# Editing a minibinder against a polysaccharide biosynthesis domain-containing protein

The target is a polysaccharide biosynthesis domain-containing protein from Bilateria.

Target sequence: MSNVSSGVDPSGLLEAAKTLSRPAEEFVNHQDVELQWAIKASEHMEIHFSLLKAVDPKFLKLTPVDQQLLEDFNVTFGKQVNLAKIDEIALKSEESKALWRDFCNRYQELVEDFNFATILRLDSSEDYSQENTTLVPRVQFLAIEIARNRFGLNDDIRRKFGSISATETQS

Starting binder: QSFFRSKEFISFLAKKLKEFLENDSWQGEELREKMAEYLKEEEESGSSISSLASFFGMDEEELLEFVLQ

Co-folded model of the target and the binder:
Amino acid sequence: MSNVSSGVDPSGLLEAAKTLSRPAEEFVNHQDVELQWAIKASEHMEIHFSLLKAVDPKFLKLTPVDQQLLEDFNVTFGKQVNLAKIDEIALKSEESKALWRDFCNRYQELVEDFNFATILRLDSSEDYSQENTTLVPRVQFLAIEIARNRFGLNDDIRRKFGSISATETQS
Amino acid sequence: QSFFRSKEFISFLAKKLKEFLENDSWQGEELREKMAEYLKEEEESGSSISSLASFFGMDEEELLEFVLQ
């Protein structure tokens, strides 16, 4: 029935046709930058949370300019940001984004990759999750987490999620 | 093992990056290009500790010391 004149096995041709039918712009846009970044971001999240589980956050140094970032954050925002539990809608408002853009731009020459997308927990007392995640520029992440460390807002992570214990007596 | 390595969470993060570049970044396409260059350089180097130190703005020795505590 009917497939003699076109009876070549089409499986290889079908795969080639699928590849060739992809729009060139879509193919370029899917150089996997977003996926590659997501994989690296997951690694960074795991290490960041592991640090918070293992050490007193007041001793973490996140940049060579931690003190400058902290002082600037305090002057610029004061108590206006609820660091313990960030309101994502407020954080992403045009007014807030404009203030944070100006803040971040001050560090363009001091922080490598100063505006790269960086994962931030909204609630400082919880682990990263789909519900407890937003993206911000790197300098914004640094300012917020430095302040969280210095104000004790990351202290609960070690107690809630850490496995450090004196149970070695039993082993 | 980790939820953060699941295809679901990785896809979620990739979608969030697209949204960030469109809505929250003041240099969207230029930033995407810089990030692509960063990722290519990291892949060629193969050094996780070097990439992580740069990400957190730390010296490799400082980061390694914290990790090994």

All structures and binding effects here are computed, and none has been tested by experiment.

## p.Lys16Arg/p.Trp26Glu/p.Met35Gln

This variant is predicted to bind worse than the starting design, which remains the reference. The binder's Trp26 fills a site formed by target Arg101, Cys104, Asn105, Phe114, Asn115 and Pro137, whereas glutamate offers only a salt bridge to Arg101. Binder Arg16 gains a salt bridge to target Glu88, and binder Gln35 a hydrogen bond to the target's Ala117 backbone. These polar gains probably cannot repay the loss of a large, well-packed ring.

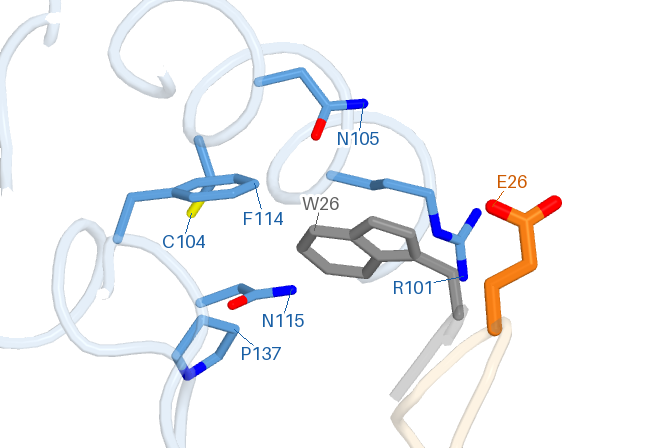
p.Trp26Glu beside target Arg101, Asn105, Phe114 and Pro137, with the old side chain in gray, the new one in orange and target residues in blue. Only one of the repeated predictions is pictured each time, with dashes for its possible hydrogen bonds; the text follows the consensus of the predictions, so the two can differ.

## p.Leu31Ser/p.Gln69Trp

The predicted effect is negative. Leu31, in the binder's second helix, rests against target Asn115 and Phe116, while the shorter serine only grazes Asn115. Binder Trp26 and Lys34 also lose packing nearby. Since the binder's last residue makes no lasting target contact as glutamine or tryptophan, removing the leucine is the likelier cause.

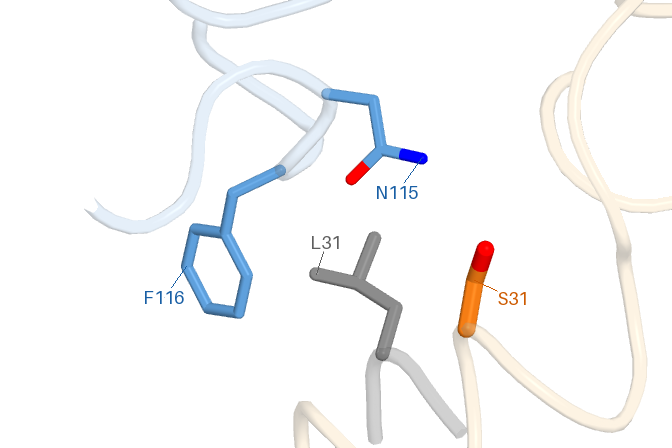
p.Leu31Ser with target Asn115 and Phe116.

## p.Ala14Arg/p.Phe20Met

Together, these edits are expected to reduce affinity sharply. Both lie in the binder's first helix, where Ala14 sits against target Glu34 and Leu35, and Phe20 against target Ala117, Leu135, Val136 and Pro137. The variant cannot be placed reliably on the target, so its contacts are unknown. Crowding by arginine and the loss of a rigid ring on a hydrophobic patch are both plausible causes.

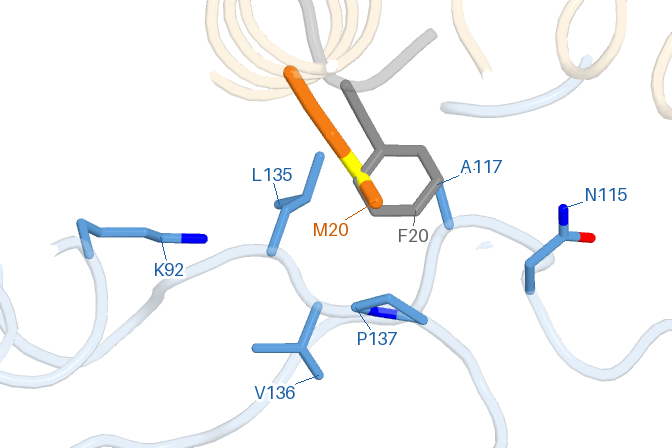
p.Phe20Met near target Ala117, Leu135, Val136 and Pro137.

## p.Phe4Met/p.Leu17Asp/p.Phe20Met

This variant is predicted to bind far worse, and its position on the target is too uncertain to interpret. In the reference, binder Phe4 contacts target Met45 and Tyr128, and binder Leu17 lies against target Glu34, Trp37 and Leu135. Aspartate would put a negative charge beside that glutamate and two hydrophobic side chains, which is probably costly. Replacing Phe20 again makes that edit a suspect too.

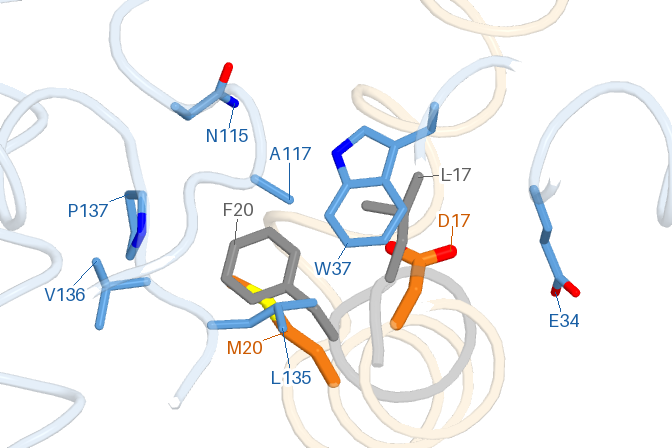
p.Leu17Asp/p.Phe20Met with target Glu34, Trp37, Leu135 and Pro137.

## p.Asn23Phe/p.Phe55Met/p.Phe66Leu

Predicted affinity is essentially unchanged, and the reference stays. Binder residue 23 keeps its hydrogen bond to target Lys97, which uses the binder's backbone and so needs no particular side chain. In the third helix, binder Met55 trades the phenylalanine's packing on target His44 and Thr118 for Arg138 and Phe141, and loses a backbone hydrogen bond to Arg138. Binder Leu66 still reaches target Leu51. Hydrophobic contact seems to be rearranged with little net change.

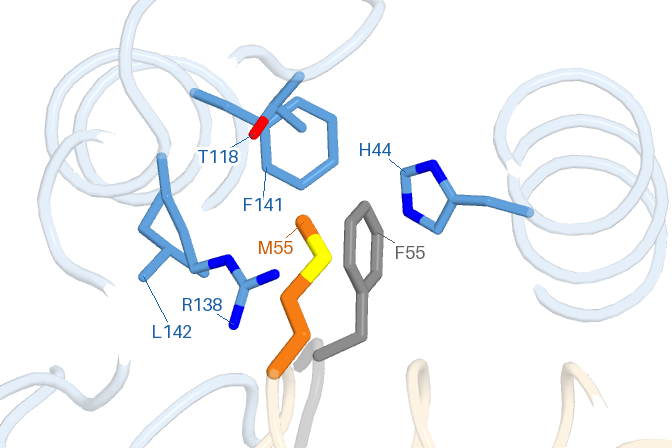
p.Phe55Met among target His44, Thr118, Arg138 and Phe141.

## p.Phe3Arg/p.Lys16Met/p.Met35Trp

The combination has a negative predicted effect. Binder Met16 extends the lysine's contact with target Leu135 to Thr133 and Thr134, while binder Trp35 adds target Lys40 to the methionine's partners, Trp37 and Phe116. Binder residue 3 has no stable partner before or after. Binder Phe12 does lose target Thr133, but the contacts give no clear explanation for the decline.

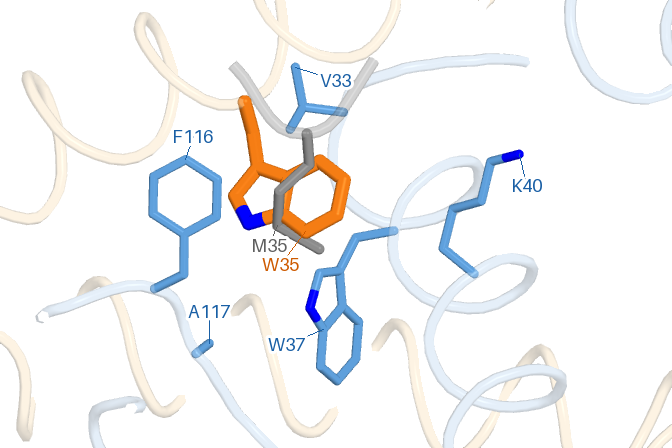
p.Met35Trp beside target Trp37, Lys40 and Phe116.

## p.Ala14Arg/p.Ala36Phe/p.Phe55Thr

These edits are expected to reduce affinity. Binder Arg14 forms a salt bridge with target Glu34 but gives up Leu35, so arginine can be accommodated here, at least in this combination. Binder Phe36 reaches only target Val33, as alanine does. The small Thr55 of the binder loses the ring's packing on target His44 and Thr118 and its backbone bond to Arg138, plausibly leaving that site underfilled.

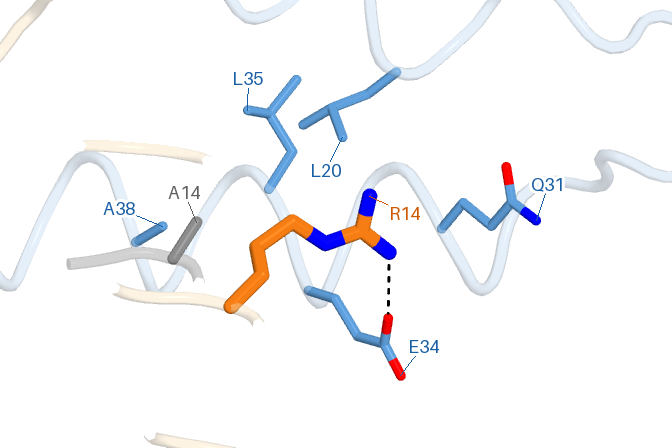
p.Ala14Arg near target Glu34, Leu35 and Ala38.

## p.Glu42Ala/p.Ser54Gln/p.Phe66Tyr

The variant is predicted to bind about as well as the reference and is not carried forward. Binder Ala42 loses the glutamate's salt bridge to target Lys40. Binder Gln54 drops the serine's hydrogen bond to target Glu112 but keeps the backbone bond to Arg138. In the fourth helix, binder Tyr66 touches target Val55 as well as Leu51. Either the lost polar bonds matter little or the extra packing offsets them.

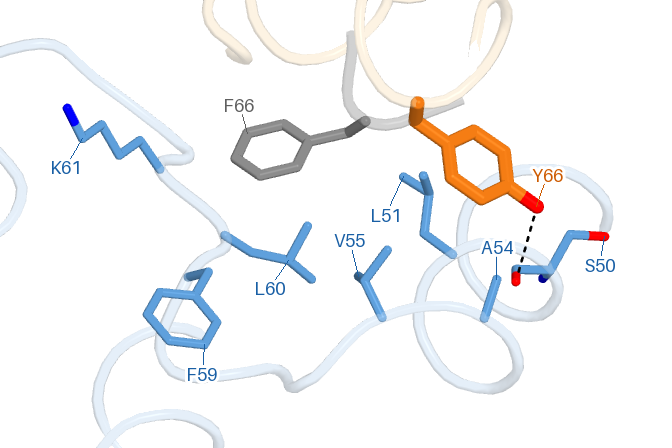
p.Phe66Tyr with target Leu51, Ala54 and Val55.

## p.Phe4Tyr/p.Lys40Arg/p.Gly57Asn

The predicted effect is positive, and this variant becomes the reference. In the binder's N-terminal loop, Tyr4 keeps the ring against target Met45 and Tyr128, adds packing on Glu46 and Asp127, and hydrogen-bonds to Asp127. Binder Asn57 replaces a glycine that only skims the target, bonding to the backbone of target Lys61 and resting on Leu62.

Binder residue 40 stays out of steady contact, so the other two edits are the likelier contributors. The gain comes even though binder Ser54 and Phe55 lose hydrogen bonds to the target.

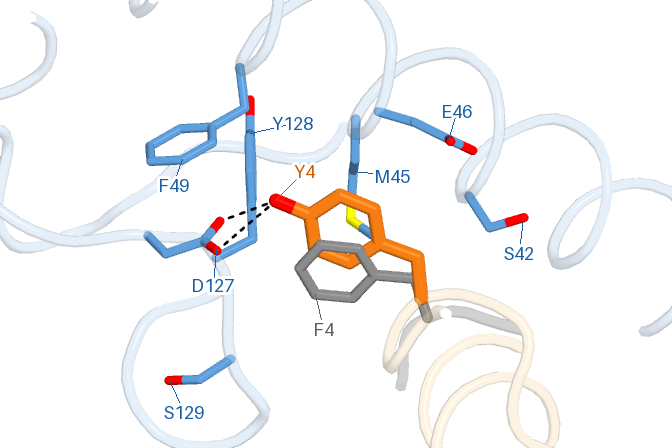
p.Phe4Tyr among target Met45, Glu46, Asp127 and Tyr128.

## p.Leu17Ile/p.Phe55Trp

This pair is expected to enhance affinity, and both edits join the reference. Binder Ile17 keeps the leucine's partners, target Glu34, Trp37 and Leu135, and adds Ala38. Binder Trp55 retains target His44 and Arg138 while exchanging Thr118 and Phe141 for Trp37, Asp113 and Phe116. It also hydrogen-bonds to Asp113 and restores the backbone bond to Arg138. The broad indole ring, with its hydrogen-bond donor, appears to suit this partly aromatic, partly charged site, though isoleucine may share the credit.

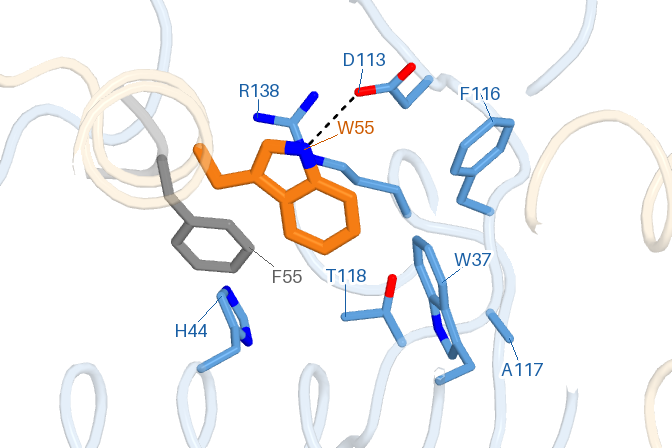
p.Phe55Trp with target Trp37, His44, Asp113, Phe116 and Arg138.

## p.Leu31Arg/p.Gly46Glu/p.Ile49Gln

The resulting design is predicted to bind worse. Binder Arg31 preserves the leucine's packing on target Asn115 and Phe116 and adds a hydrogen bond to the Asn115 backbone. Binder positions 46 and 49 have no steady target contact in either form. The cost may be indirect, since binder Asn23 loses its bond to target Lys97 and binder Asp24 its salt bridge to target Lys92.

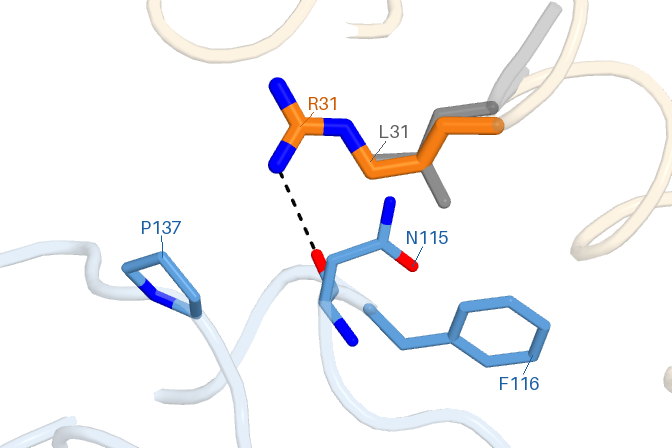
p.Leu31Arg beside target Asn115, Phe116 and Pro137.

## p.Ala36Glu/p.Glu42Arg/p.Val67Ala

Here the predicted effect is negative. Reversing the charge of binder residue 42 removes its salt bridge to target Lys40. Because alanine there was tolerated in an earlier combination, repulsion may matter more than the missing bridge. Binder Glu36 still contacts just target Val33, a poor partner for a charge, and binder residue 67 has no stable partner either way.

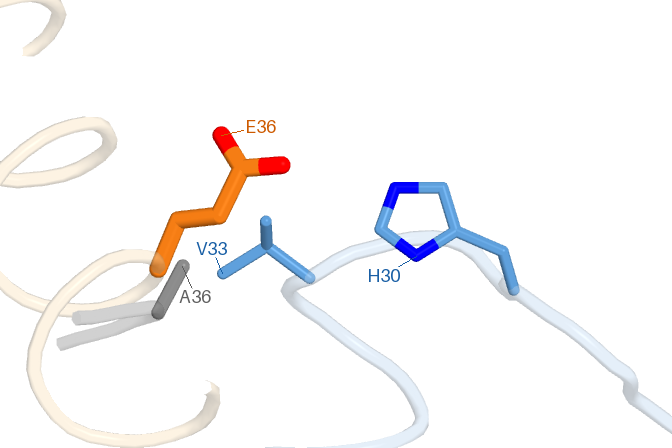
p.Ala36Glu near target His30 and Val33.

## p.Phe3Leu/p.Phe9Trp/p.Ala36Gln

These substitutions are expected to reduce affinity. Binder Leu3 loses the phenylalanine's contact with target Ser129 and merely brushes Tyr128. Binder Trp9 keeps target Met45 and Gln130, adds Ser129 and Thr133, and hydrogen-bonds to Ser42. Binder Gln36 stays on target Val33. The contacts leave the decline largely unexplained, although every variant that enlarges binder Ala36 so far has fared worse.

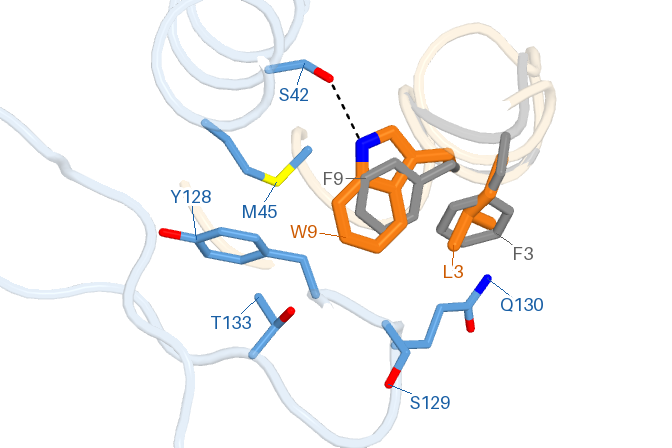
p.Phe9Trp/p.Phe3Leu with target Ser42, Met45, Tyr128, Ser129 and Gln130.

## p.Tyr4Phe/p.Lys16Arg/p.Asn57Gly

This variant is predicted to bind worse than the reference. Binder Phe4 lacks the tyrosine's hydrogen bonds to target Asp127 and Ser42, and binder Gly57 loses the asparagine's packing on target Leu62 and Thr63. Binder Trp55 also lets go of target Asp113. The result supports a contribution from binder Tyr4, Asn57 or both, though Arg16, again paired with target Glu88, could itself be unfavorable.

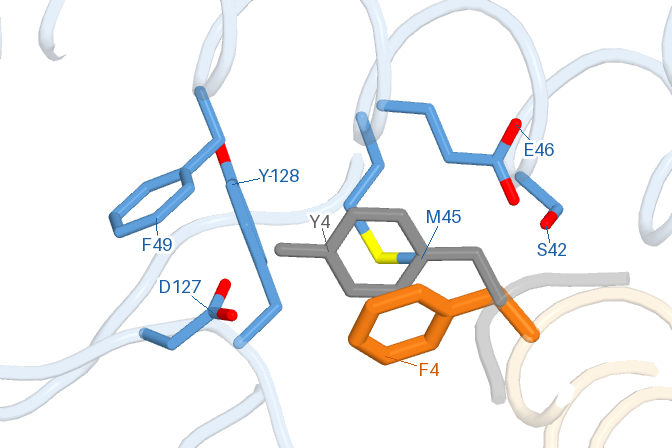
p.Tyr4Phe beside target Ser42, Met45, Glu46 and Asp127.

## p.Tyr38Phe/p.Leu52Ile/p.Ser54Lys

The predicted effect is neutral, so the reference is retained. Binder Phe38 loses the tyrosine's contact with target Asp113 but keeps Trp37, Lys40 and Phe116, suggesting that the ring matters more than the hydroxyl. Binder Ile52 lies against target His44 and Ile47 just as leucine does. Whether serine or lysine, binder residue 54 only grazes target Glu112 and Arg138.

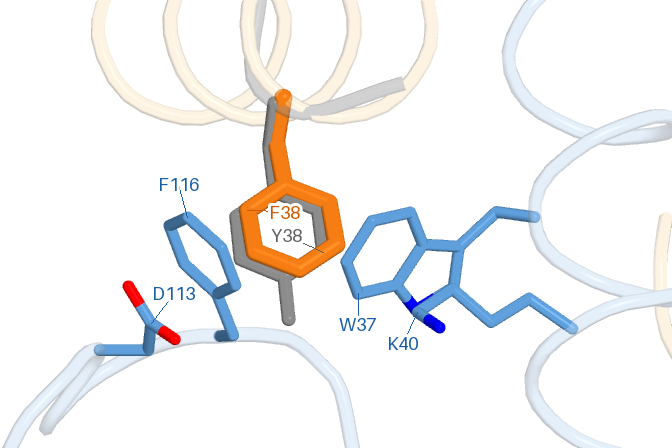
p.Tyr38Phe among target Trp37, Lys40, Asp113 and Phe116.

## p.Arg5Leu/p.Phe9His

The pair is expected to reduce affinity. Binder Leu5 cannot maintain the arginine's salt bridge to target Glu46. Binder His9, smaller and more polar than phenylalanine, gives up packing on target Met45 and Gln130 for glancing contact with Ser42 and Met45. Either loss could loosen the binder's N-terminal end.

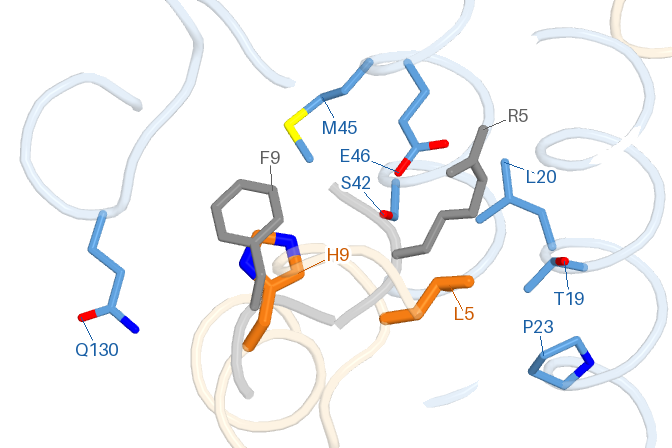
p.Phe9His/p.Arg5Leu near target Ser42, Met45, Glu46 and Gln130.

## p.Ile17Leu/p.Ile49Ser/p.Trp55Phe

The predicted effect is strongly negative. Binder Leu17 no longer reaches target Ala38, and binder Phe55 returns to target Thr118 and Phe141, abandoning Trp37, Asp113 and Phe116. This supports the value of the Ile17 and Trp55 pair. The drop exceeds their earlier gain, however, so binder Ser49 may contribute too. That position has no steady target contact, but isoleucine could help stabilize the binder's own fold.

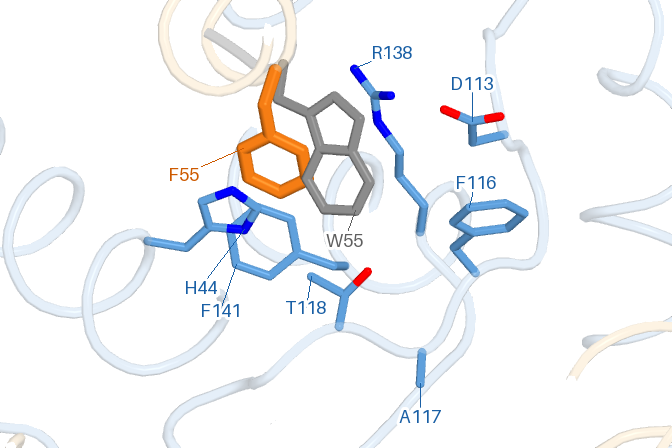
p.Trp55Phe with target His44, Asp113, Phe116, Thr118 and Arg138.

## p.Met35Gln/p.Ser48Arg/p.Phe66Leu

This variant is predicted to bind better and becomes the reference. Binder Arg48 forms a salt bridge with target Glu43 where serine has no stable contact, although it also approaches the like-charged target Lys40. Binder Gln35 stays on target Trp37 and Phe116 and hydrogen-bonds to the Ala117 backbone. Binder Leu66 keeps target Leu51, exchanging Ser50 and Ala54 for Val55.

The new salt bridge is a plausible source of the gain, but no variant isolates it. Binder Trp55 loses its hydrogen bond to target Asp113, so that bond appears dispensable.

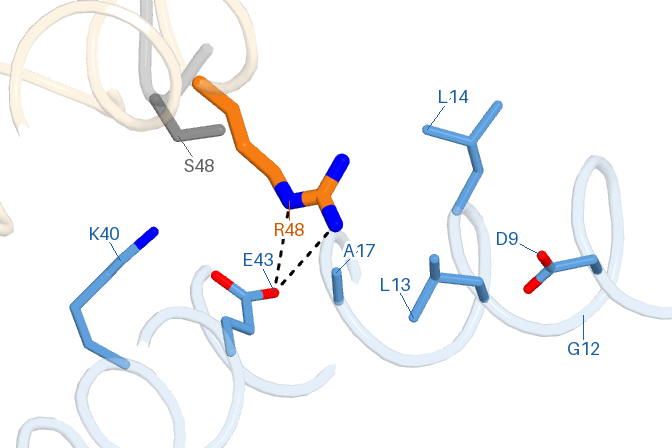
p.Ser48Arg beside target Lys40 and Glu43.

## p.Phe3Tyr/p.Gln35Leu

Predicted binding stays about the same, and neither edit is kept. Binder Tyr3 swaps packing on target Ser129 for a hydrogen bond to the backbone of target Gln130. Leucine at binder position 35 still contacts target Trp37 and Phe116 but cannot bond to Ala117. That bond may be worth little, or the new one may compensate.

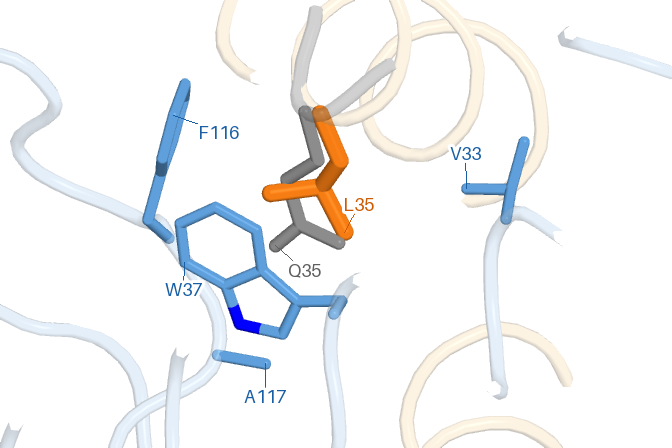
p.Gln35Leu with target Trp37, Phe116 and Ala117.

## The final design

The best design carries p.Phe4Tyr/p.Leu17Ile/p.Met35Gln/p.Lys40Arg/p.Ser48Arg/p.Phe55Trp/p.Gly57Asn/p.Phe66Leu. It is predicted to bind far better than the start, with a confidently modeled interface.

Final binder: QSFYRSKEFISFLAKKIKEFLENDSWQGEELREKQAEYLREEEESGSRISSLASWFNMDEEELLELVLQ

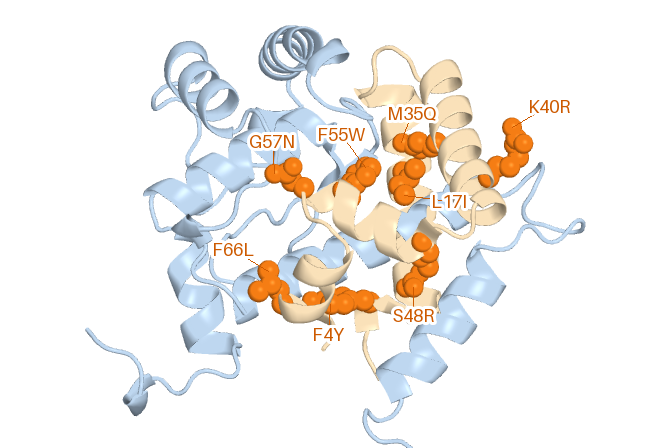
The whole final complex, with the target in pale blue, the binder in pale orange and side chains that differ from the start as orange spheres.

## What this target wants

The predictions favor a hydrophobic and aromatic core, although edits were always combined and each position's role is inferred. The binder's first helix supplies Phe9 against target Met45, Ile17 against target Trp37 and Ala38, and Phe20 against target Leu135 to Pro137. Binder Trp26 fills the site between target Arg101 and Pro137. Binder Leu31, a medium-sized residue at 35, an aromatic ring at 38 and Trp55 gather around target Phe116.

Around that core, the models favor well-matched polar groups: binder Tyr4 with target Asp127, binder Arg5 with target Glu46, binder Asp24 with target Lys92 and Lys97, binder Arg48 with target Glu43, and binder Asn57 with the target's Lys61 backbone. Binder positions 23, 52, 54 and 66 appear more forgiving.

The predictions argue against shrinking the core side chains or giving them a charge, and against a positive residue at binder position 42, facing target Lys40. They also favor leaving binder Ala14, Lys16, Ala36 and Ile49 alone, since every variant that changes one is predicted to bind worse, even when it adds contacts.